# Nanobody variants against holo-[acyl-carrier-protein] synthase

The target is holo-[acyl-carrier-protein] synthase from Buchnera aphidicola subsp. Acyrthosiphon pisum.

Target sequence: MSIIGIGIDFVEILRIKNIFLKYGDKFARKILSTEEWKKYILIDDSISFLAKKFVAKEAASKALGTGINHQITFNQLEFYKNKSGKPKLRFLKHALKKSKEIQCKSIHVSISDQKLYAYALVILEN

Starting nanobody, numbered sequentially along the chain: EVQLVESGGGVVQPGGSLRLSCAASGFAISIRIMYWYRQAAGIERELIASISARGSPIYVDSVKGRFTISRDNSENTMYLQMNSLRAEDTGLYYCTATLGYGEDVDNEDDYTYWGQGTLVTVSS

This is the structural model for those sequences.
């Protein structure tokens, strides 16, 4: 087993708040998968939720080696929590195809936020 | 059928107050993020406040401390209490929600519902 991709990123939470205040649900619909949207409409802290998803998806796209582009979009990088509350990532559609091309078999995720910033680390292994 | 109906707009002097209502039908407001937008003459609609499904509000800086968004789930109605009104608050006020799920983000507008708006005029 070896590491085949690493992505790390951070984002200023105020930047996400400003985007949300300008675009509202248009921003959220652009970055969230269908399953993430279902949780988003029930969550209390919309800005923190969006910031964590945004930065985690940027980190995931870097780990894939693609960045976000017209084929690998935010909604294809679906984050969820397992029963113990651990963050997990699943790839959808074109992102799934790309993960198979690089022979990704294990995904490790860490997501954190503070008052000012959200952070994410994504590691892919074969 | 989904409908959003705003009411409570009117003419008020600077420093005055108004309470806007947004009556929703066809869906429960308790399971969605709800929004207030305003549109002044000649400019694009701007988001001014939102309220989460659990009741947590977010405001733009220009209204924070003066406006309060709230809702009554039993009446399926969202409110905007506007205090200390200023001339720049003049505009057409809309409530809105996005309902439904889809992977086609380019068609997001097909899932967004708007009321007809209620006019607020702040003049001396």
């Amino acid at each position: 087993m070896s590491i085949i991709g690493i992505g790390i990123d951070f984002v200023e939470i105020l930047r996400i708040k400003n985007i949300f205040l300008k675009y509202g649900d248009k921003f959220a619909r652009k970055i969230l998968s269908t399953e993430e949207w279902k949780k988003y409409i029930l969550i209390d802290d919309s800005i923190s939720f969006l910031a964590k998803k945004f930065v985690a998806k940027e980190a995931a796209s870097k780990a894939l080696g693609t960045g976000i582009n017209h084929q690998i979009t935010f909604n294809q990088l679906e984050f969820y929590k397992n029963k113990s509350g651990k963050p997990k990532l699943r790839f959808l559609k074109h992102a799934l195809k790309k993960s198979k091309e690089i022979q990704c078999k294990s995904i490790h995720v860490s997501i954190s936020d503070q008052k000012l910033y959200a952070y994410a680390l994504v590691i892919l292994e074969n | 059928e989904v409908q959003l109906v705003e009411s409570g707009g009117g003419v008020v002097q600077p420093g005055g107050s108004l309470r806007l209502s947004c009556a929703a039908s066809g869906f429960a407001i308790s399971i969605r993020i709800m929004y207030w937008y305003r549109q002044a003459a000649g400019i694009e609609r701007e988001l001014i406040a939102s309220i989460s499904a659990r009741g947590s509000p977010i405001y733009v800086d220009s209204v924070k401390g003066r406006f309060t968004i709230s809702r009554d789930n039993s009446e399926n109605t969202m409110y905007l209490q506007m205090n200390s009104l200023r001339a720049e608050d003049t505009g057409l006020y809309y409530c809105t929600a996005t309902l439904g799920y889809g992977e086609d983000v380019d068609n997001e507008d097909d899932y967004t519902y708007w009321g007809q708006g209620t006019l607020v005029t702040v003049s001396s």

Every structure and effect described here comes from computational prediction, not measurement.

Variant 1. With arginine 54 to leucine in CDR2 and glycine 102 to aspartate in CDR3, the model predicts essentially unaltered binding. Leu54 rests against target Asp44 as the arginine does, and Asp102 only grazes target Arg29 and Thr34. CDR3 gains polar contacts with target Thr34, Asn75 and Lys93, while some packing against target Phe20 and Leu21 disappears, so gains and losses may cancel. Neither mutation is kept.

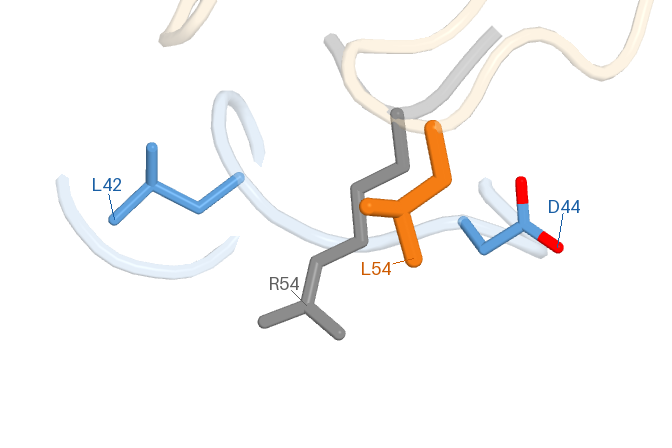
Arginine 54 to leucine, with the old side chain in gray, the new one in orange, and target Leu42 and Asp44 in blue. Here and below, any dashes link polar atoms that lie close in one sampled model; the description keeps to bonds found in a majority of the models.

Variant 2. The predicted outcome of isoleucine 58 to tyrosine in CDR2 and tyrosine 101 to serine in CDR3 is a large loss of target engagement. In the parent sequence, Ile58 sits on the hydrophobic patch of target Phe20, Leu21 and Ile47, and Tyr101 lies against target Thr34, Trp37 and Lys38. The variant cannot be placed reliably on the target. Crowding at position 58, removal of the ring at 101, or both could be responsible. Both mutations are dropped.

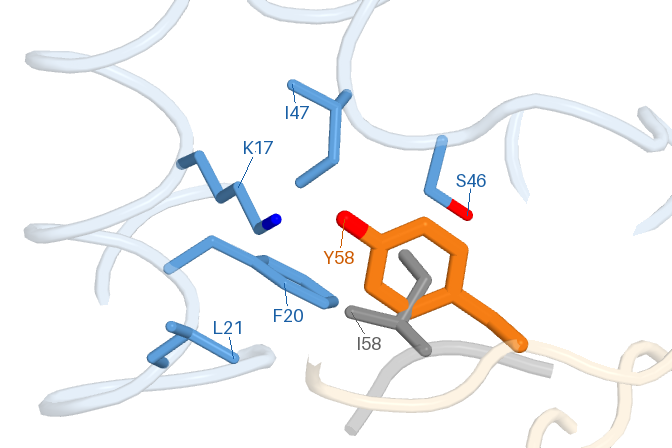
Isoleucine 58 to tyrosine, with target Lys17, Phe20, Leu21, Ser46 and Ile47.

Variant 3. Changing glycine 102 to tryptophan and aspartate 109 to tryptophan, both in CDR3, is expected to make the binder stick far less tightly. In the parent sequence, Gly102 only brushes target Arg29, and Asp109 has no consistent partner. No dependable complex emerges for the variant. Two bulky rings may disturb the shape of the loop, although their effects cannot be separated. The parent sequence stays.

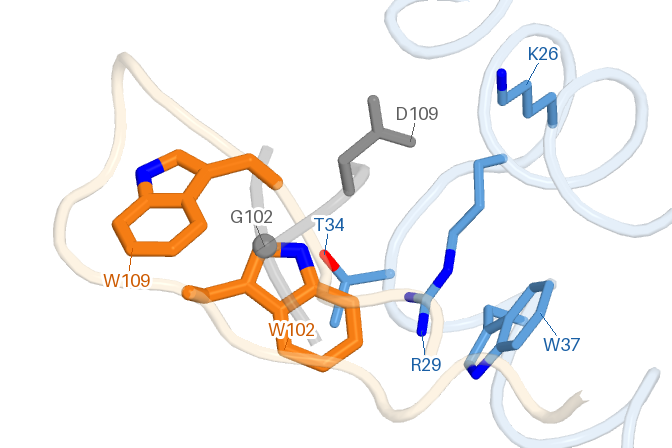
Glycine 102 to tryptophan and aspartate 109 to tryptophan, with target Lys26, Arg29, Thr34 and Trp37.

Variant 4. For glutamate 108 to aspartate in CDR3, the model gives about the same binding. The shorter side chain keeps its charge but no longer lies against target Lys26 and Arg29, and some packing on target Phe20 and Leu21 also goes. New hydrogen bonds may compensate, running from the backbone of binder Val105 to target Arg29 and from that of binder Tyr101 to target Lys38. Glu108 is retained.

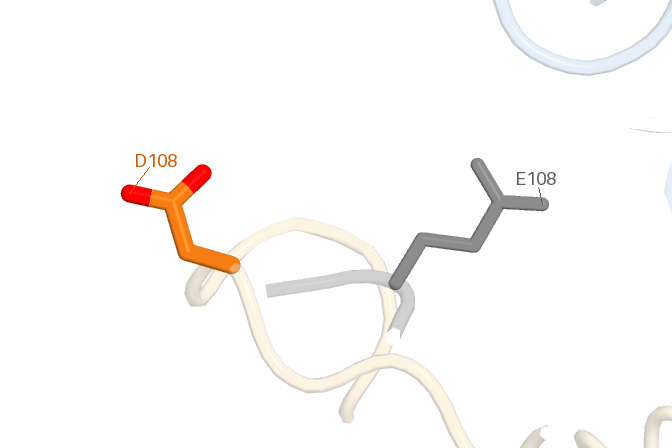
Glutamate 108 to aspartate, with the old binder laid onto the new pose.

Variant 5. The computed result of serine 52 to asparagine in CDR2 and glutamate 108 to tyrosine in CDR3 is little change in engagement. Position 52 trades its hydrogen bond to target Asp44 for one to the backbone of target Ile43, plus contact with Ile41. Tyr108 still meets target Arg29 but not Lys26. Binder Ile33 and Tyr35 gain contacts while Arg32, Ala53 and Arg54 lose them, suggesting a rearrangement with no net benefit. Neither mutation is carried forward.

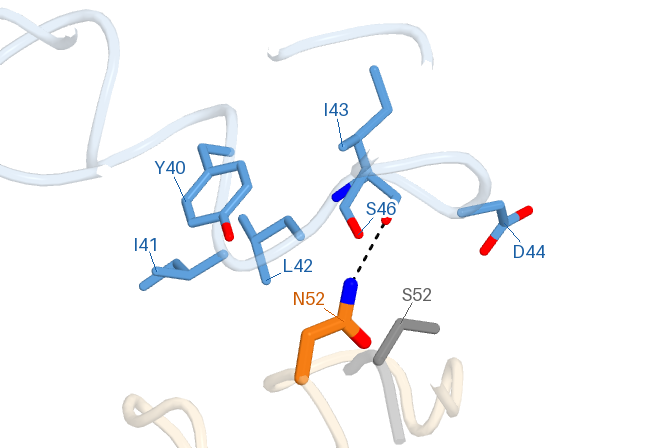
Serine 52 to asparagine, with target Tyr40 through Asp44 and Ser46.

Variant 6. Put simply, aspartate 109 to lysine in CDR3 is predicted to make the binder stick less tightly. Neither side chain holds a lasting contact with the target, so direct interactions do not explain the loss. Elsewhere, CDR2 gains contacts along target Leu42 to Asp44, while binder Arg32, Tyr35 and Val60 lose their packing against target Ile41, Phe20 and Leu21, respectively. The charge reversal may act indirectly on how the binder sits. Asp109 stays.

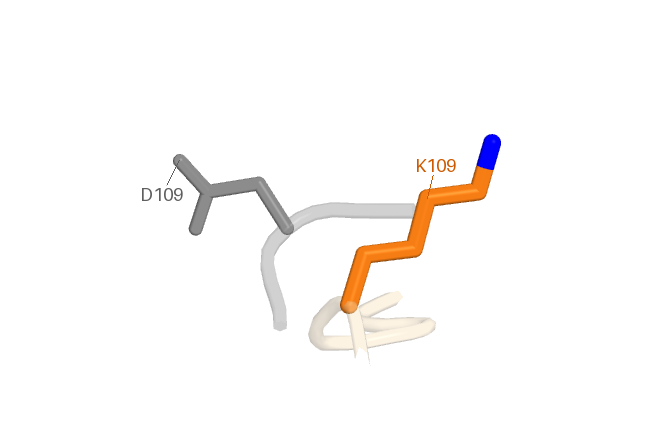
Aspartate 109 to lysine, with the old binder superimposed on the new pose.

Variant 7. For serine 56 to arginine in CDR2, the model predicts improved binding. Ser56 forms a hydrogen bond to target Asp44, whereas Arg56 makes a salt bridge with it and also reaches target Asp45. A long, positive side chain plausibly suits this pair of acidic loop residues. The backbone of binder Gly100 also gains a hydrogen bond to target Trp37, while binder Glu103 loses its salt bridge to target Lys93. Arg56 enters the parent sequence.

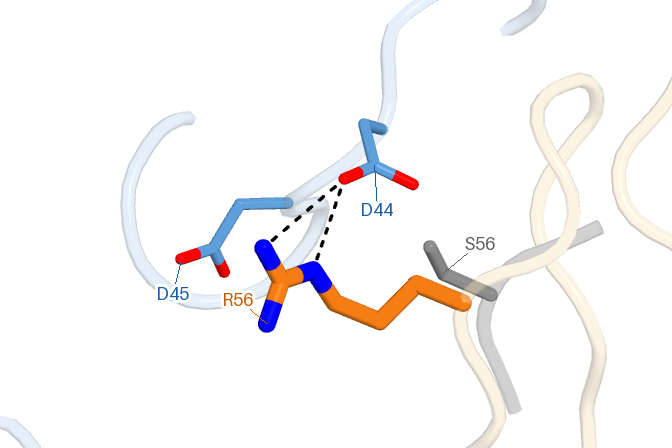
Serine 56 to arginine, with target Asp44 and Asp45.

Variant 8. The modelled outcome of tyrosine 35 to arginine in CDR1 is a large loss of engagement. Tyr35 lies against target Phe20 and Asp25 and forms a hydrogen bond to the aspartate. Arginine could in principle pair with that acid, but the variant has no trustworthy placement on the target. The site probably depends on an aromatic ring with a polar tip, which a flexible, charged side chain does not reproduce. The mutation is discarded.

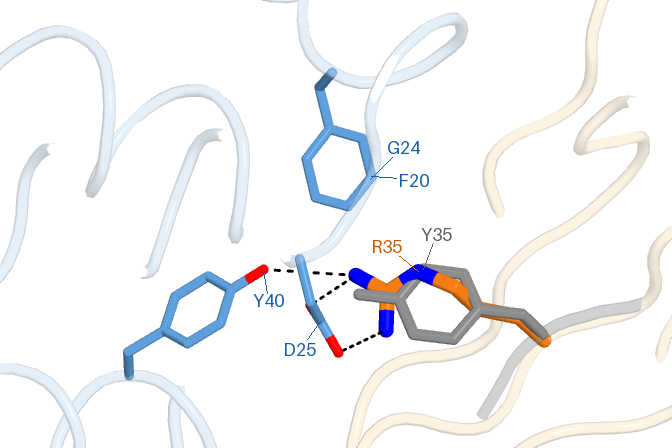
Tyrosine 35 to arginine, with target Phe20, Gly24, Asp25 and Tyr40.

Variant 9. Glycine 102 to serine in CDR3 is expected to make the binder hold the target more tightly. Gly102 only skims target Thr34, Ser102 has no persistent target contact, and the hydrogen bond from binder Gly100 to target Trp37 disappears. The contacts therefore do not explain the gain. One possibility is that a small residue less flexible than glycine steadies the loop. Ser102 is carried forward.

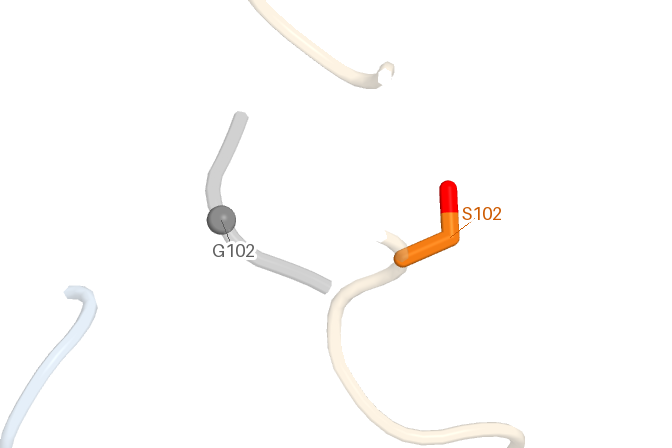
Glycine 102 to serine, with the old binder laid onto the new pose.

Variant 10. For glycine 100 to tyrosine in CDR3, the model indicates severely impaired binding. Gly100 makes only glancing contact with target Trp37, while Tyr100 leans on target Lys38 and forms a hydrogen bond to it. CDR1 also gains hydrogen bonds to target Tyr40 and Ile41. However, binder Ile31, Leu47 and Ser50 lose their packing against target Leu42, Leu21 and Phe20, respectively. The ring may shift the binder off hydrophobic surface that matters more than the added hydrogen bonds. Gly100 stays.

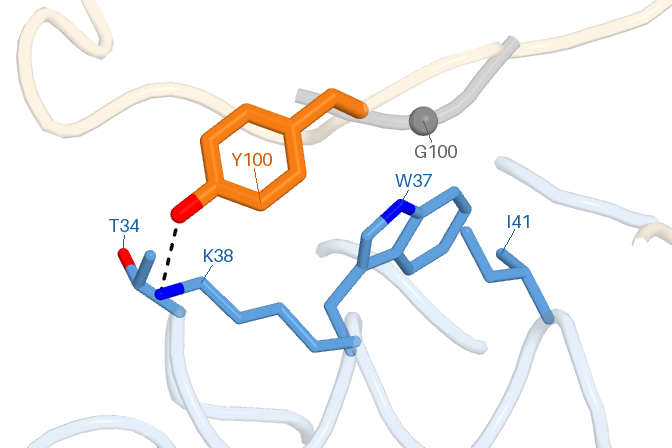
Glycine 100 to tyrosine, with target Thr34, Trp37, Lys38 and Ile41.

Variant 11. The predicted effect of threonine 98 to serine in CDR3 is an improvement in engagement. In the parent sequence, Thr98 touches target Asp25 and Trp37 but lacks the hydrogen bond to Asp25 seen in the starting design. Ser98 makes that bond and remains against Trp37. Removing the methyl group may let the hydroxyl turn more easily toward the carboxylate. Ser98 joins the parent sequence.

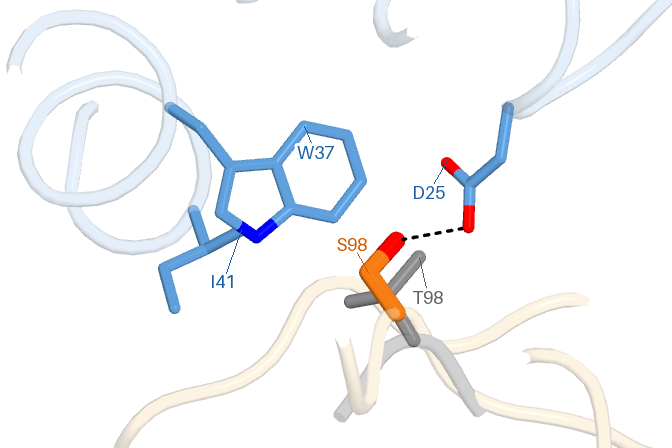
Threonine 98 to serine, with target Asp25, Trp37 and Ile41.

Variant 12. In short, aspartate 106 to serine in CDR3 is predicted to leave the binder sticking much as before. Neither residue keeps a contact with the target, which fits a tolerant position outside the interface. Binder Arg32 gains packing on target Ile41 and binder Ser102 a hydrogen bond to target Thr34, while binder Leu47 loses contact with target Phe20. The parent sequence is unchanged.

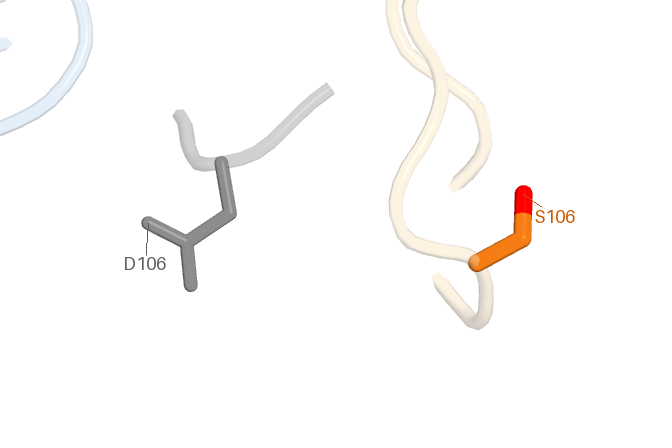
Aspartate 106 to serine, with the old binder overlaid on the new pose.

Variant 13. For isoleucine 31 to asparagine in CDR1 together with aspartate 106 to serine in CDR3, the model gives slightly improved binding. Ile31 rests on target Leu42, whereas Asn31 only brushes target Ile41 and Leu42, and position 106 still has no regular partner. Because Ser106 alone makes little difference, the small gain seems to come from Asn31 or the combination, though the contacts do not show why. Both mutations are kept.

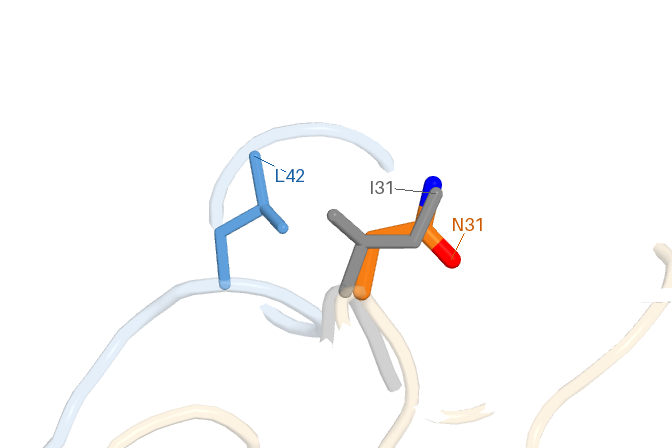
Isoleucine 31 to asparagine, with target Leu42.

Variant 14. The computed outcome of serine 50 to glutamate in CDR2 and leucine 99 to tyrosine in CDR3 is a steep loss of engagement. In the parent sequence, Ser50 sits against target Phe20, and Leu99 lightly touches target Arg29 and Trp37. The variant yields no reliable bound arrangement. A carboxylate pressed against Phe20 would probably be unfavorable, but the larger ring at position 99 could also be responsible. Neither mutation is adopted.

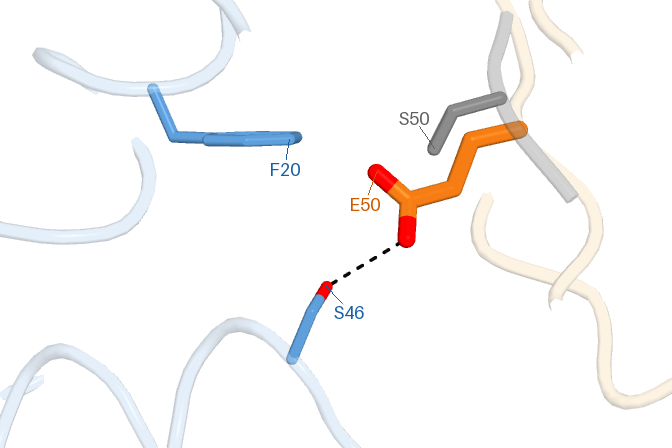
Serine 50 to glutamate, with target Phe20 and Ser46.

Variant 15. Glutamate 103 to lysine in CDR3 is expected to leave the binder holding on about as tightly as before. In the parent sequence, Glu103 forms a hydrogen bond to target Thr34 and again has its salt bridge to target Lys93. Lys103 loses both, while the backbone of binder Leu99 gains a hydrogen bond to target Trp37. Either the lost contacts contribute little or the new bond offsets them. Glu103 is retained.

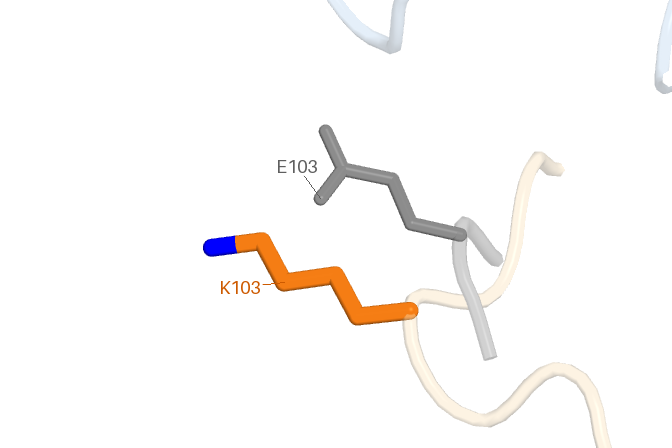
Glutamate 103 to lysine, with the old binder laid onto the new pose.

The best design overall is variant 13, which is predicted to bind far better than the starting nanobody. It carries isoleucine 31 to asparagine, serine 56 to arginine, threonine 98 to serine, glycine 102 to serine and aspartate 106 to serine, and its interface is modelled with confidence.

Final sequence: EVQLVESGGGVVQPGGSLRLSCAASGFAISNRIMYWYRQAAGIERELIASISARGRPIYVDSVKGRFTISRDNSENTMYLQMNSLRAEDTGLYYCTASLGYSEDVSNEDDYTYWGQGTLVTVSS

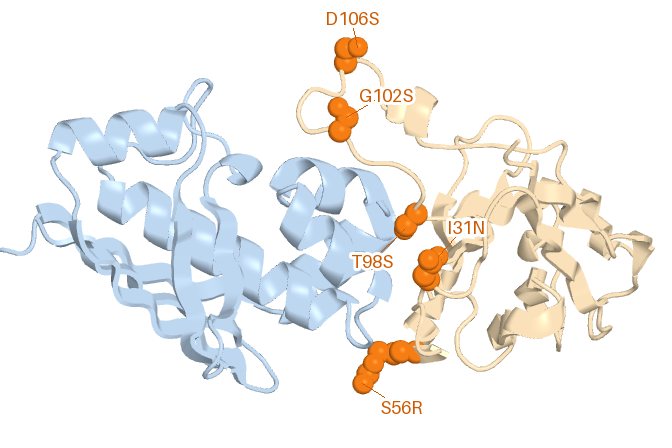
The whole final complex, with the target in pale blue, the binder in pale orange and the side chains that differ from the start as orange spheres.

The predictions favor a binder that covers the target's hydrophobic patch of Phe20, Leu21 and Ile47 with uncharged side chains, here Leu47, Ser50, Ile58 and Val60. Beside that patch, they favor tyrosine at binder position 35 and serine at 98, both offering a hydroxyl to target Asp25. At the acidic loop of target Asp44 and Asp45, arginine is preferred over serine at binder position 56, alongside hydrogen bonds from binder Ser52. In CDR3, the favored design has glycine at 100, serine at 102, and the ring of Tyr101 against target Arg29, Ser33, Thr34 and Trp37. Binder positions 103, 106 and 108 tolerate the replacements tried.

The predictions argue against arginine at binder position 35, tyrosine at 100 and lysine at 109. They also disfavor three combinations tested only as pairs: Tyr58 with Ser101, Trp102 with Trp109, and Glu50 with Tyr99. Variants that gain polar contacts while giving up packing on both target Phe20 and Leu21 show no predicted improvement, so that packing appears worth preserving.